# Minibinder mutations against a Pseudomonadota copper-binding protein

The target is a copper-binding protein from Pseudomonadota, possibly a single domain of it: MKKILWLGLIGFLSMGLTGASVAQEPPVSATGVVQQVKPEQQKVKIDHDPIPALGWPAMSMYFRVKDKTVLEGVSPGDKVRFEMKKDAKGLAITRIEKAAK

The starting design is a 70-residue helical minibinder: SPEEEKRARMKRLAESVAEYVAGRKSALPAMFALMSEEQILDIVEEAREEGVVSDEFVERVRRIFRERVQ

The predicted pose of the binder on its target:
Amino acid sequence: MKKILWLGLIGFLSMGLTGASVAQEPPVSATGVVQQVKPEQQKVKIDHDPIPALGWPAMSMYFRVKDKTVLEGVSPGDKVRFEMKKDAKGLAITRIEKAAK
Amino acid sequence: SPEEEKRARMKRLAESVAEYVAGRKSALPAMFALMSEEQILDIVEEAREEGVVSDEFVERVRRIFRERVQ
């Protein structure tokens, strides 16, 4: 019985801190040219410009997307601006916008 | 040329991964700190698609990553 009271207090404090854990790092913005889109694998290959905030040079690599809808309307050859957020699996693209040609 | 520089950079990155997973390096270069193993494997796979590393190289890296998880 005494153990239940302690677990209840700890659980209440943990629930109260849930909002604090939502305070995440600001998104990282980048630009590049789309090379390939693989919606079935939830990733997109982008020949991206340097990303100084990450210390990354210009390179062509696959980025994981948060979900397939991020890739809607995105085609090879598109110049894009995109945002990334870190999660437990690393960086994922959360938003892609076509840039002016 | 910028494309040749990009290809050479990708080759060096893929080689850095191989040295790390083989235990010849104690840490990956700092730029990998925010990458998942999947993203790192994708960089190695891109280097293979560009013709700068072999299929056997990629399979060796993939195998070593699997062994490190176990």
């Amino acid at each position: 019985m005494k153990k239940i009271l302690w677990l209840g207090l700890i659980g209440f404090l943990s629930m109260g801190l849930t909002g604090a854990s939502v305070a995440q790092e600001p998104p990282v913005s980048a630009t590049g040219v789309v090379q390939q889109v693989k919606p079935e694998q939830q990733k997109v290959k982008i020949d991206h410009d340097p990303i100084p905030a990450l210390g990354w040079p210009a390179m062509s690599m696959y980025f994981r997307v948060k979900d397939k809808t991020v890739l809607e309307g995105v085609s090879p050859g598109d110049k894009v601006r995109f945002e990334m957020k870190k999660d437990a699996k690393g960086l994922a693209i959360t938003r892609i916008e076509k840039a002016a040609k | 040329s910028p494309e040749e520089e990009k290809r050479a950079r990708m080759k060096r990155l893929a080689e850095s991964v191989a040295e790390y997973v083989a235990g010849r390096k104690s840490a990956l270069p700092a730029m990998f700190a925010l990458m998942s193993e999947e993203q790192i494997l994708d960089i190695v796979e891109e280097a293979r698609e560009e013709g700068v590393v072999s299929d056997e190289f990629v399979e060796r890296v993939r195998r070593i990553f699997r062994e490190r998880v176990q």

The site centres on a target loop, G55 to A58, and the strand that follows, M59 to Y62. Target K43 and K45 add positive charge on one side, and K86 and L91 lie on another. Every structure and binding outcome described here is computed rather than measured.

Each candidate is built on, and compared with, the best design so far, called the template. Mutations are always in the binder.

## L13R + D42S

Binder L13 grazes target M59, while D42 forms a salt bridge with target K43 and rests against Y62. Binding is predicted to be about the same, so the template stays. R13 hydrogen-bonds to the target's A58 backbone, and S42 finds no steady partner. The pose shifts: binder K6 and R9 lose their contacts, while M35 and Q39 settle against target M59 and M61. Gains and losses may cancel.

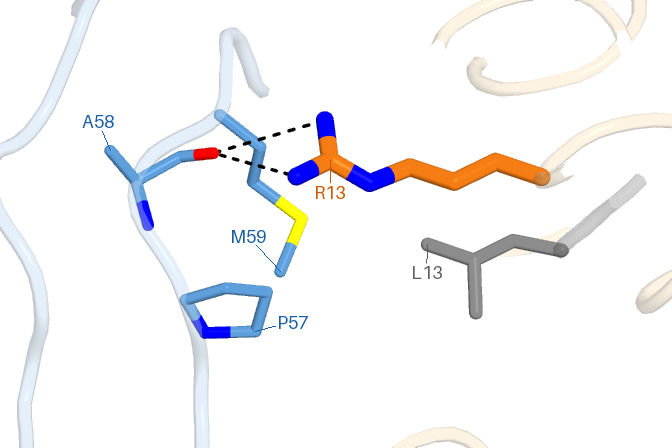
L13R near target P57, A58 and M59, with the old side chain gray, the new one orange and target residues blue. Here and below, any dashes link polar atoms that lie close in one sampled model; some don't hold up in repeat predictions, and the text doesn't count them.

## D42I + E46L

Binder D42 and E46 pair with target K43 and K45, respectively. Making both hydrophobic is predicted to diminish binding, and no reliable pose emerges. Leaving both lysines without these acidic partners is a plausible cause.

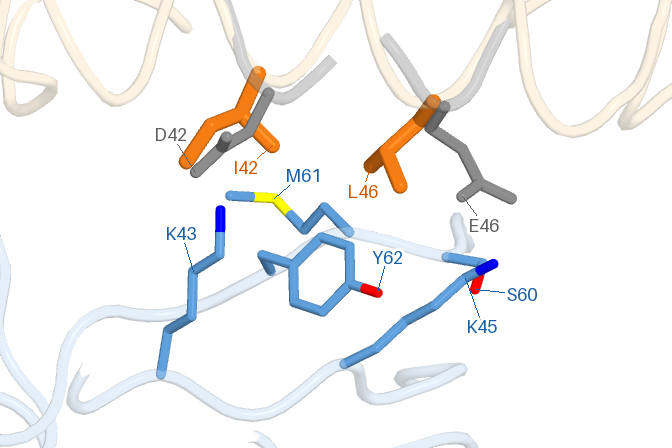
E46L and D42I, overlaid on the template's pose, near target K43, K45 and Y62.

## R9K + E46D

Binder R9 lies against target P57 and hydrogen-bonds to the A58 backbone; E46 pairs with target K45. The predicted effect is neutral, and the template is unchanged. K9 only brushes A58, while the shorter D46 still forms the salt bridge. Conserving both charges may explain the tolerance.

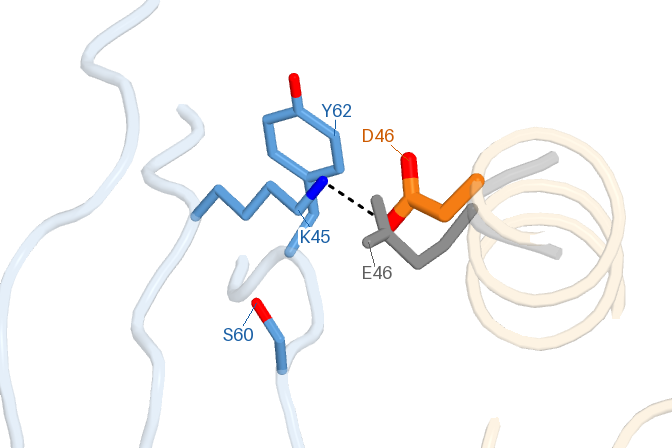
E46D near target K45, S60 and Y62.

## K6Y + L34T + S36W

Binder K6 pairs with target D47, L34 sits against target K86 and L91, and S36 skims K89 and G90. This combination is computed to be unfavorable and cannot be placed with confidence. Lost hydrophobic surface at 34 or added bulk at 36 could be responsible, but no mutation is isolated.

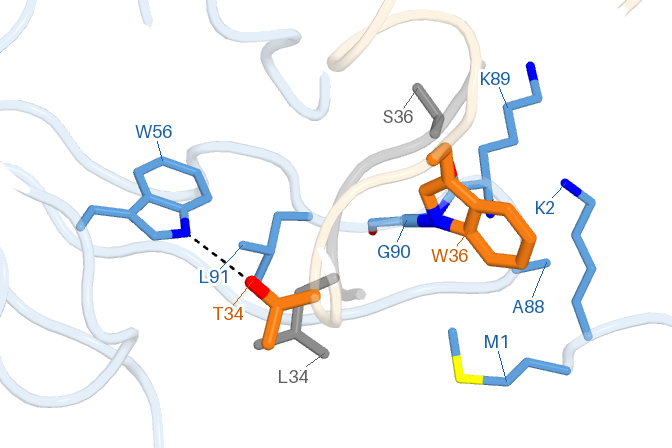
L34T and S36W near target W56, K89, G90 and L91.

## L34Y + E46D + E50Q

Binder L34 contacts target K86 and L91, E46 pairs with target K45, and E50 has no steady partner. Predicted binding holds level, and the template stays. Y34 leans on target L54 instead, D46 keeps the salt bridge, and Q50 grazes K45. Binder L13 also packs against target M59. Tyrosine may be tolerated because it finds another hydrophobic neighbour.

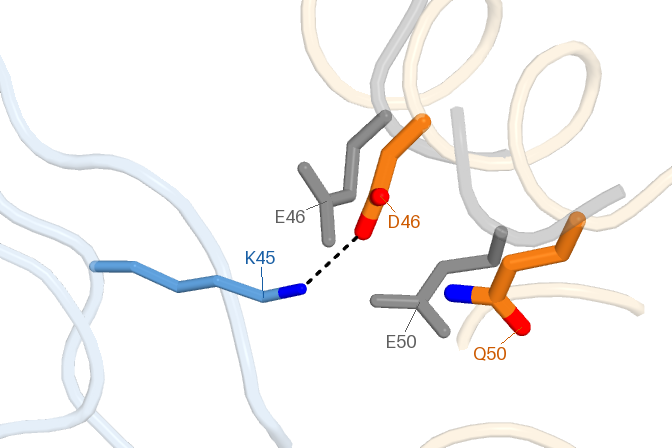
E46D and E50Q near target K45, with the template overlaid on the candidate's pose.

## M35A + E49D

Binder M35 rests on target W56, and E49 forms a salt bridge with target K45. Shortening both has a negative predicted effect, leaving the pose uncertain. Alanine probably covers too little of the tryptophan, though the shorter acid could also contribute.

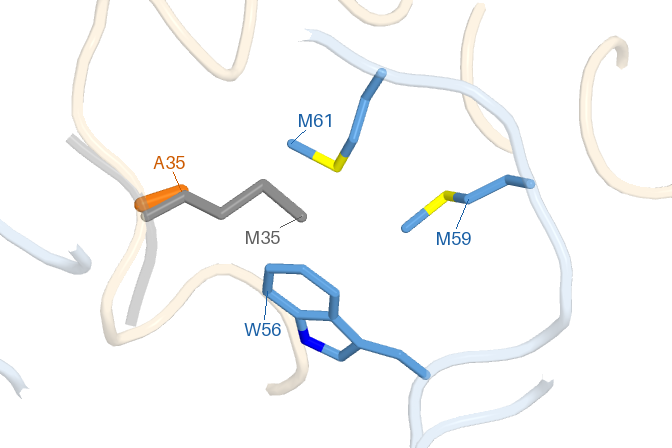
M35A near target W56, M59 and M61.

## K11I + Q39D

Binder K11 makes no steady target contact, and Q39 lightly touches target M61, G90 and L91. The pair is predicted to diminish binding and yields no dependable pose. A charge beside those nonpolar residues may be costly, although K11I could act through the binder's fold.

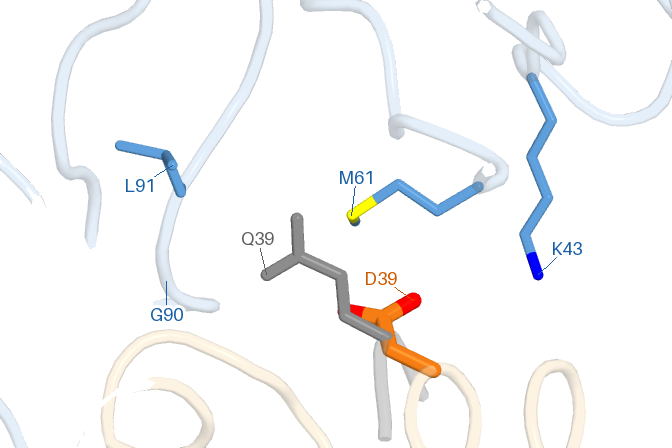
Q39D near target K43, M61, G90 and L91.

## E46Q + E49L

Binder E46 and E49 both form salt bridges with target K45. Removing their charges makes no appreciable difference to predicted binding, so the template remains. Q46 hydrogen-bonds to K45, and L49 has no steady contact. A single polar partner seems enough for this lysine here.

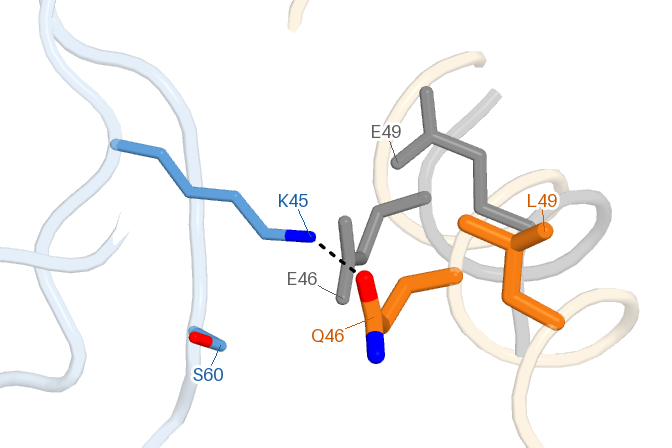
E46Q and E49L near target K45 and S60.

## K6Y + M31N + L34Y

Binder K6 pairs with target D47, and L34 touches K86 and L91. Binder M31 lies across target W56, P57 and M59, with a backbone hydrogen bond to W56. The candidate is computed to be unfavorable, and its placement is unresolved. Since L34Y was tolerated in another combination, suspicion falls on K6Y or on putting polar asparagine against a hydrophobic patch.

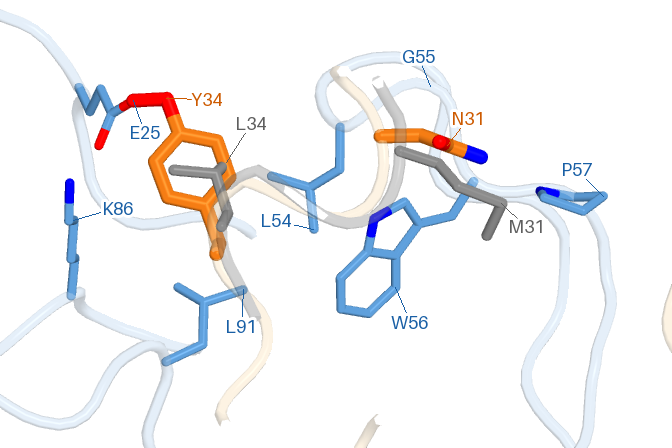
L34Y and M31N near target L54, W56, P57, K86 and L91.

## K6L + L34V + M35I

Binder K6 pairs with target D47, L34 meets K86 and L91, and M35 covers W56. The predicted effect is negative, with no trustworthy pose. Valine and isoleucine branch close to the backbone and may lack the reach of the residues they replace, but the change at 6 confounds that reading.

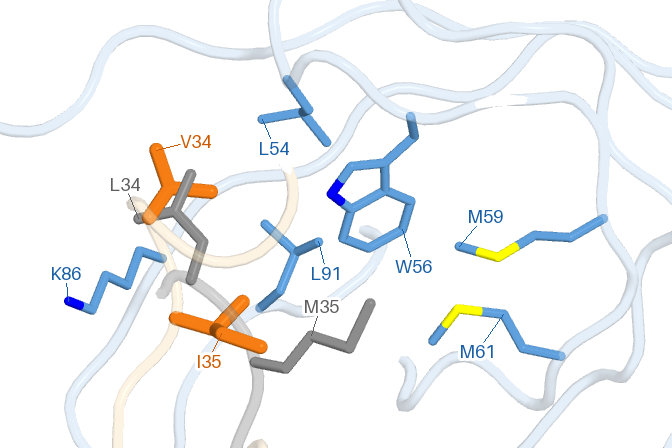
L34V and M35I near target W56, M59, M61, K86 and L91.

## V17A + E46N

Binder V17 has no steady target contact, while E46 pairs with target K45. Together these mutations are predicted to boost binding, and the candidate becomes the template. N46 hydrogen-bonds to both K45 and the target's S60 backbone. Binder L13 now packs against target M59 and L28 against P57, which R9 and M31 release. A17 remains out of contact, but its smaller size might let the helices resettle; either mutation could drive the gain.

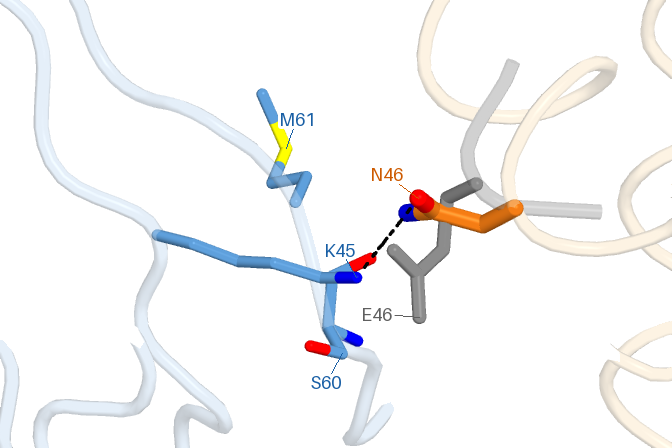
E46N near target K45, S60 and M61.

## L13I + N46D

Binder L13 rests on target M59, and N46 hydrogen-bonds to target K45 and S60. The predicted effect is strongly positive, and both mutations enter the template. I13 stays on M59, joined by binder I43, while D46 trades the hydrogen bonds for a salt bridge with K45. Better packing around M59 and the restored charge may both help. Aspartate at 46 brought no gain in earlier combinations, so it cannot take sole credit.

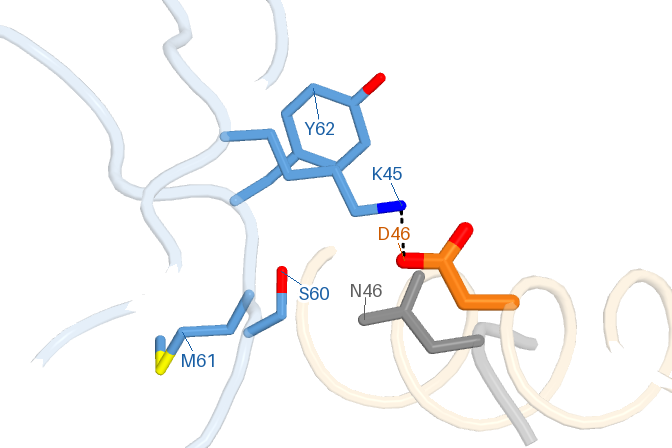
N46D near target K45, S60, M61 and Y62.

## L34V + E38P + D42E

In this template, binder L34 contacts target W56 and K86. Binder E38 and D42 both pair with target K43, and D42 also touches Y62. The candidate is computed to be highly unfavorable. V34 touches L91 instead, P38 loses the salt bridge, and E42 preserves its predecessor's contacts. Binder Q39 also loses a hydrogen bond to the target's Y62 backbone. Reduced cover on W56 and a proline in helix 3 are both plausible causes.

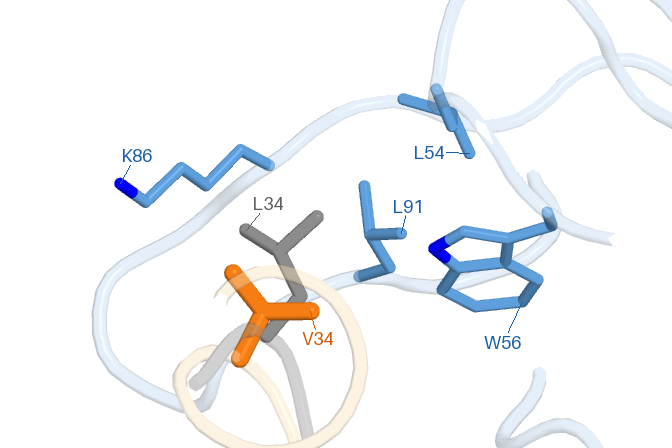
L34V near target L54, W56, K86 and L91.

## L34I + Q39M

Binder L34 lies against target W56 and K86, and Q39 hydrogen-bonds to the target's Y62 backbone. These substitutions are predicted to diminish binding. I34 adds contacts with L54 and L91, M39 exchanges the hydrogen bond for contact with L91, and binder R9 regains target P57. Touching more residues does not guarantee a better fit, and the contacts leave the cause unclear.

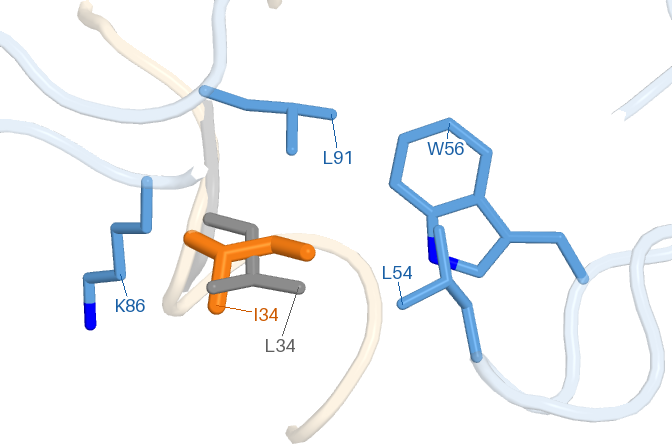
L34I near target L54, W56, K86 and L91.

## R9K + L34I

Binder R9 hydrogen-bonds to the target's A58 backbone, and L34 contacts W56 and K86. The computed result is unfavorable. K9 keeps the hydrogen bond and I34 adds L54, so no lost contact explains it. R9K was tolerated earlier and L34I recurs in unfavorable candidates, suggesting that isoleucine's shape suits position 34 less well.

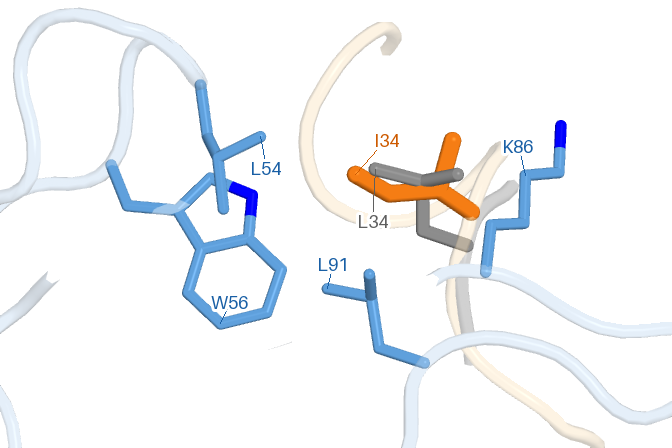
L34I among target L54, W56, K86 and L91.

## K6Q + M35R

Binder K6 pairs with target D47, while M35 sits against target W56 and M61. Predicted binding diminishes sharply, and no credible pose is found. Forcing a charged arginine into that hydrophobic patch is the likelier cause, since the L13R + D42S candidate lost the D47 salt bridge without a net penalty.

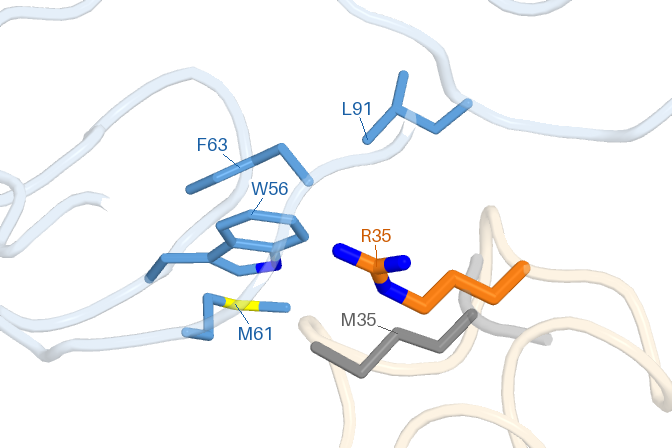
M35R near target W56, M61, F63 and L91.

## K6R + L28N + Q39V

Binder K6 pairs with target D47, L28 grazes G55, and Q39 hydrogen-bonds to the Y62 backbone. The set is computed to be favorable and becomes the template. R6 has no steady partner, N28 hydrogen-bonds to the target's G55 backbone, and V39 brushes M61 and Y62. Binder I13 extends to target P57, and I43 to M61. The new hydrogen bond and broader packing may outweigh the polar contacts given up.

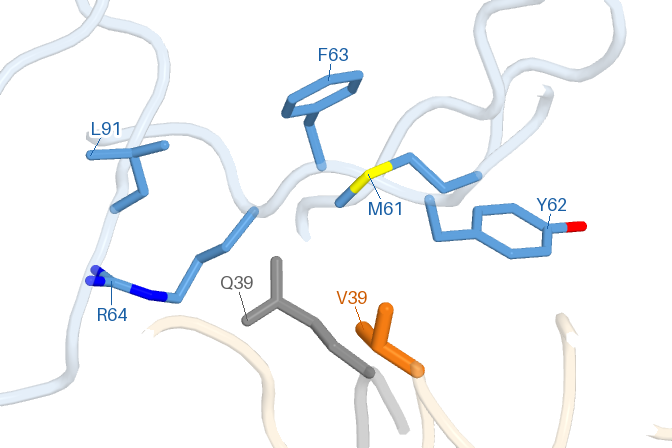
Q39V near target M61, Y62, F63, R64 and L91.

## M35F + V39M

Binder M35 now spans target W56, M59 and M61, while V39 lightly touches M61 and Y62. The predicted effect is strongly negative. F35 keeps the same partners and M39 grazes W56 and M61, but binder N28 loses its bond to target G55, and M31 leaves target M59. The added bulk may push those neighbours out of position.

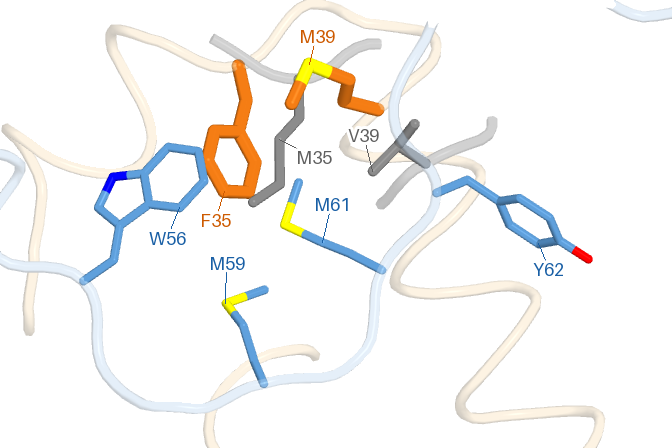
M35F and V39M near target W56, M59, M61 and Y62.

## E38D + D42T

Binder E38 pairs with target K43, and D42 rests against target Y62. This pair is predicted to diminish binding, so the template stands. D38 keeps the salt bridge, T42 stays on Y62, and binder V39 also settles onto that ring. The contacts do not explain the decline, though less negative charge near K43 might matter.

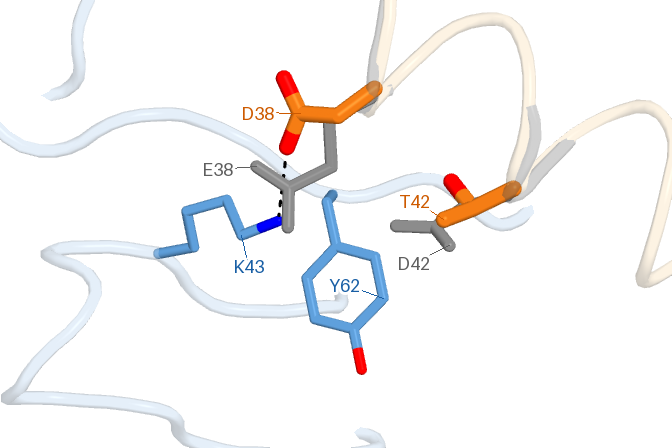
D42T and E38D near target K43 and Y62, with the template overlaid on the candidate's pose.

## The final design

The best design carries K6R + L13I + V17A + L28N + Q39V + E46D. It is predicted to bind far better than the starting design, with a confidently modelled interface.

Its sequence is: SPEEERRARMKRIAESAAEYVAGRKSANPAMFALMSEEVILDIVEDAREEGVVSDEFVERVRRIFRERVQ

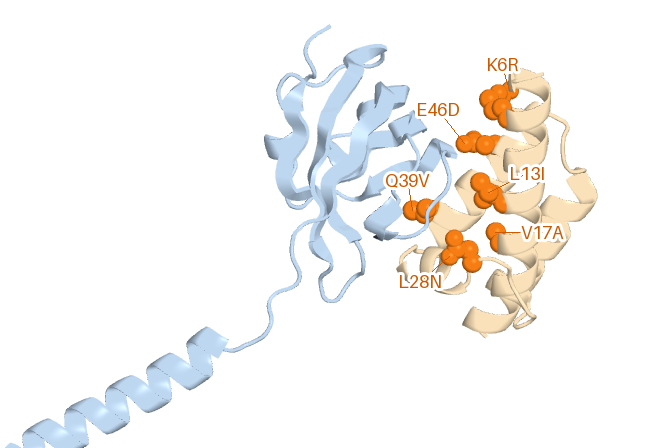
The final complex, with the target pale blue, the binder pale orange and side chains that differ from the start as orange spheres.

## What this target wants from a binder

The predictions favor close hydrophobic cover of target W56, P57, M59 and M61, supplied by binder I13, M31, L34, M35 and I43. Methionine looks best at 35, where smaller, branched, charged and aromatic replacements all appear in unfavorable candidates. Leucine is the safest choice at 34, although tyrosine is tolerated once.

Around that core, the models favor hydrogen-bond donors for the target's loop backbone: binder R9 for A58 and N28 for G55. Acidic binder E38 and D46 meet target K43 and K45, with D42 against Y62. Position 46 also accepts amides that hydrogen-bond to K45. The salt bridges from binder positions 6 and 49 appear dispensable.

The computed outcomes argue against threonine, valine or isoleucine at 34, asparagine at 31, aspartate or methionine at 39, proline at 38, and making both 42 and 46 hydrophobic. Every candidate combines mutations, so these single-position preferences remain inferences.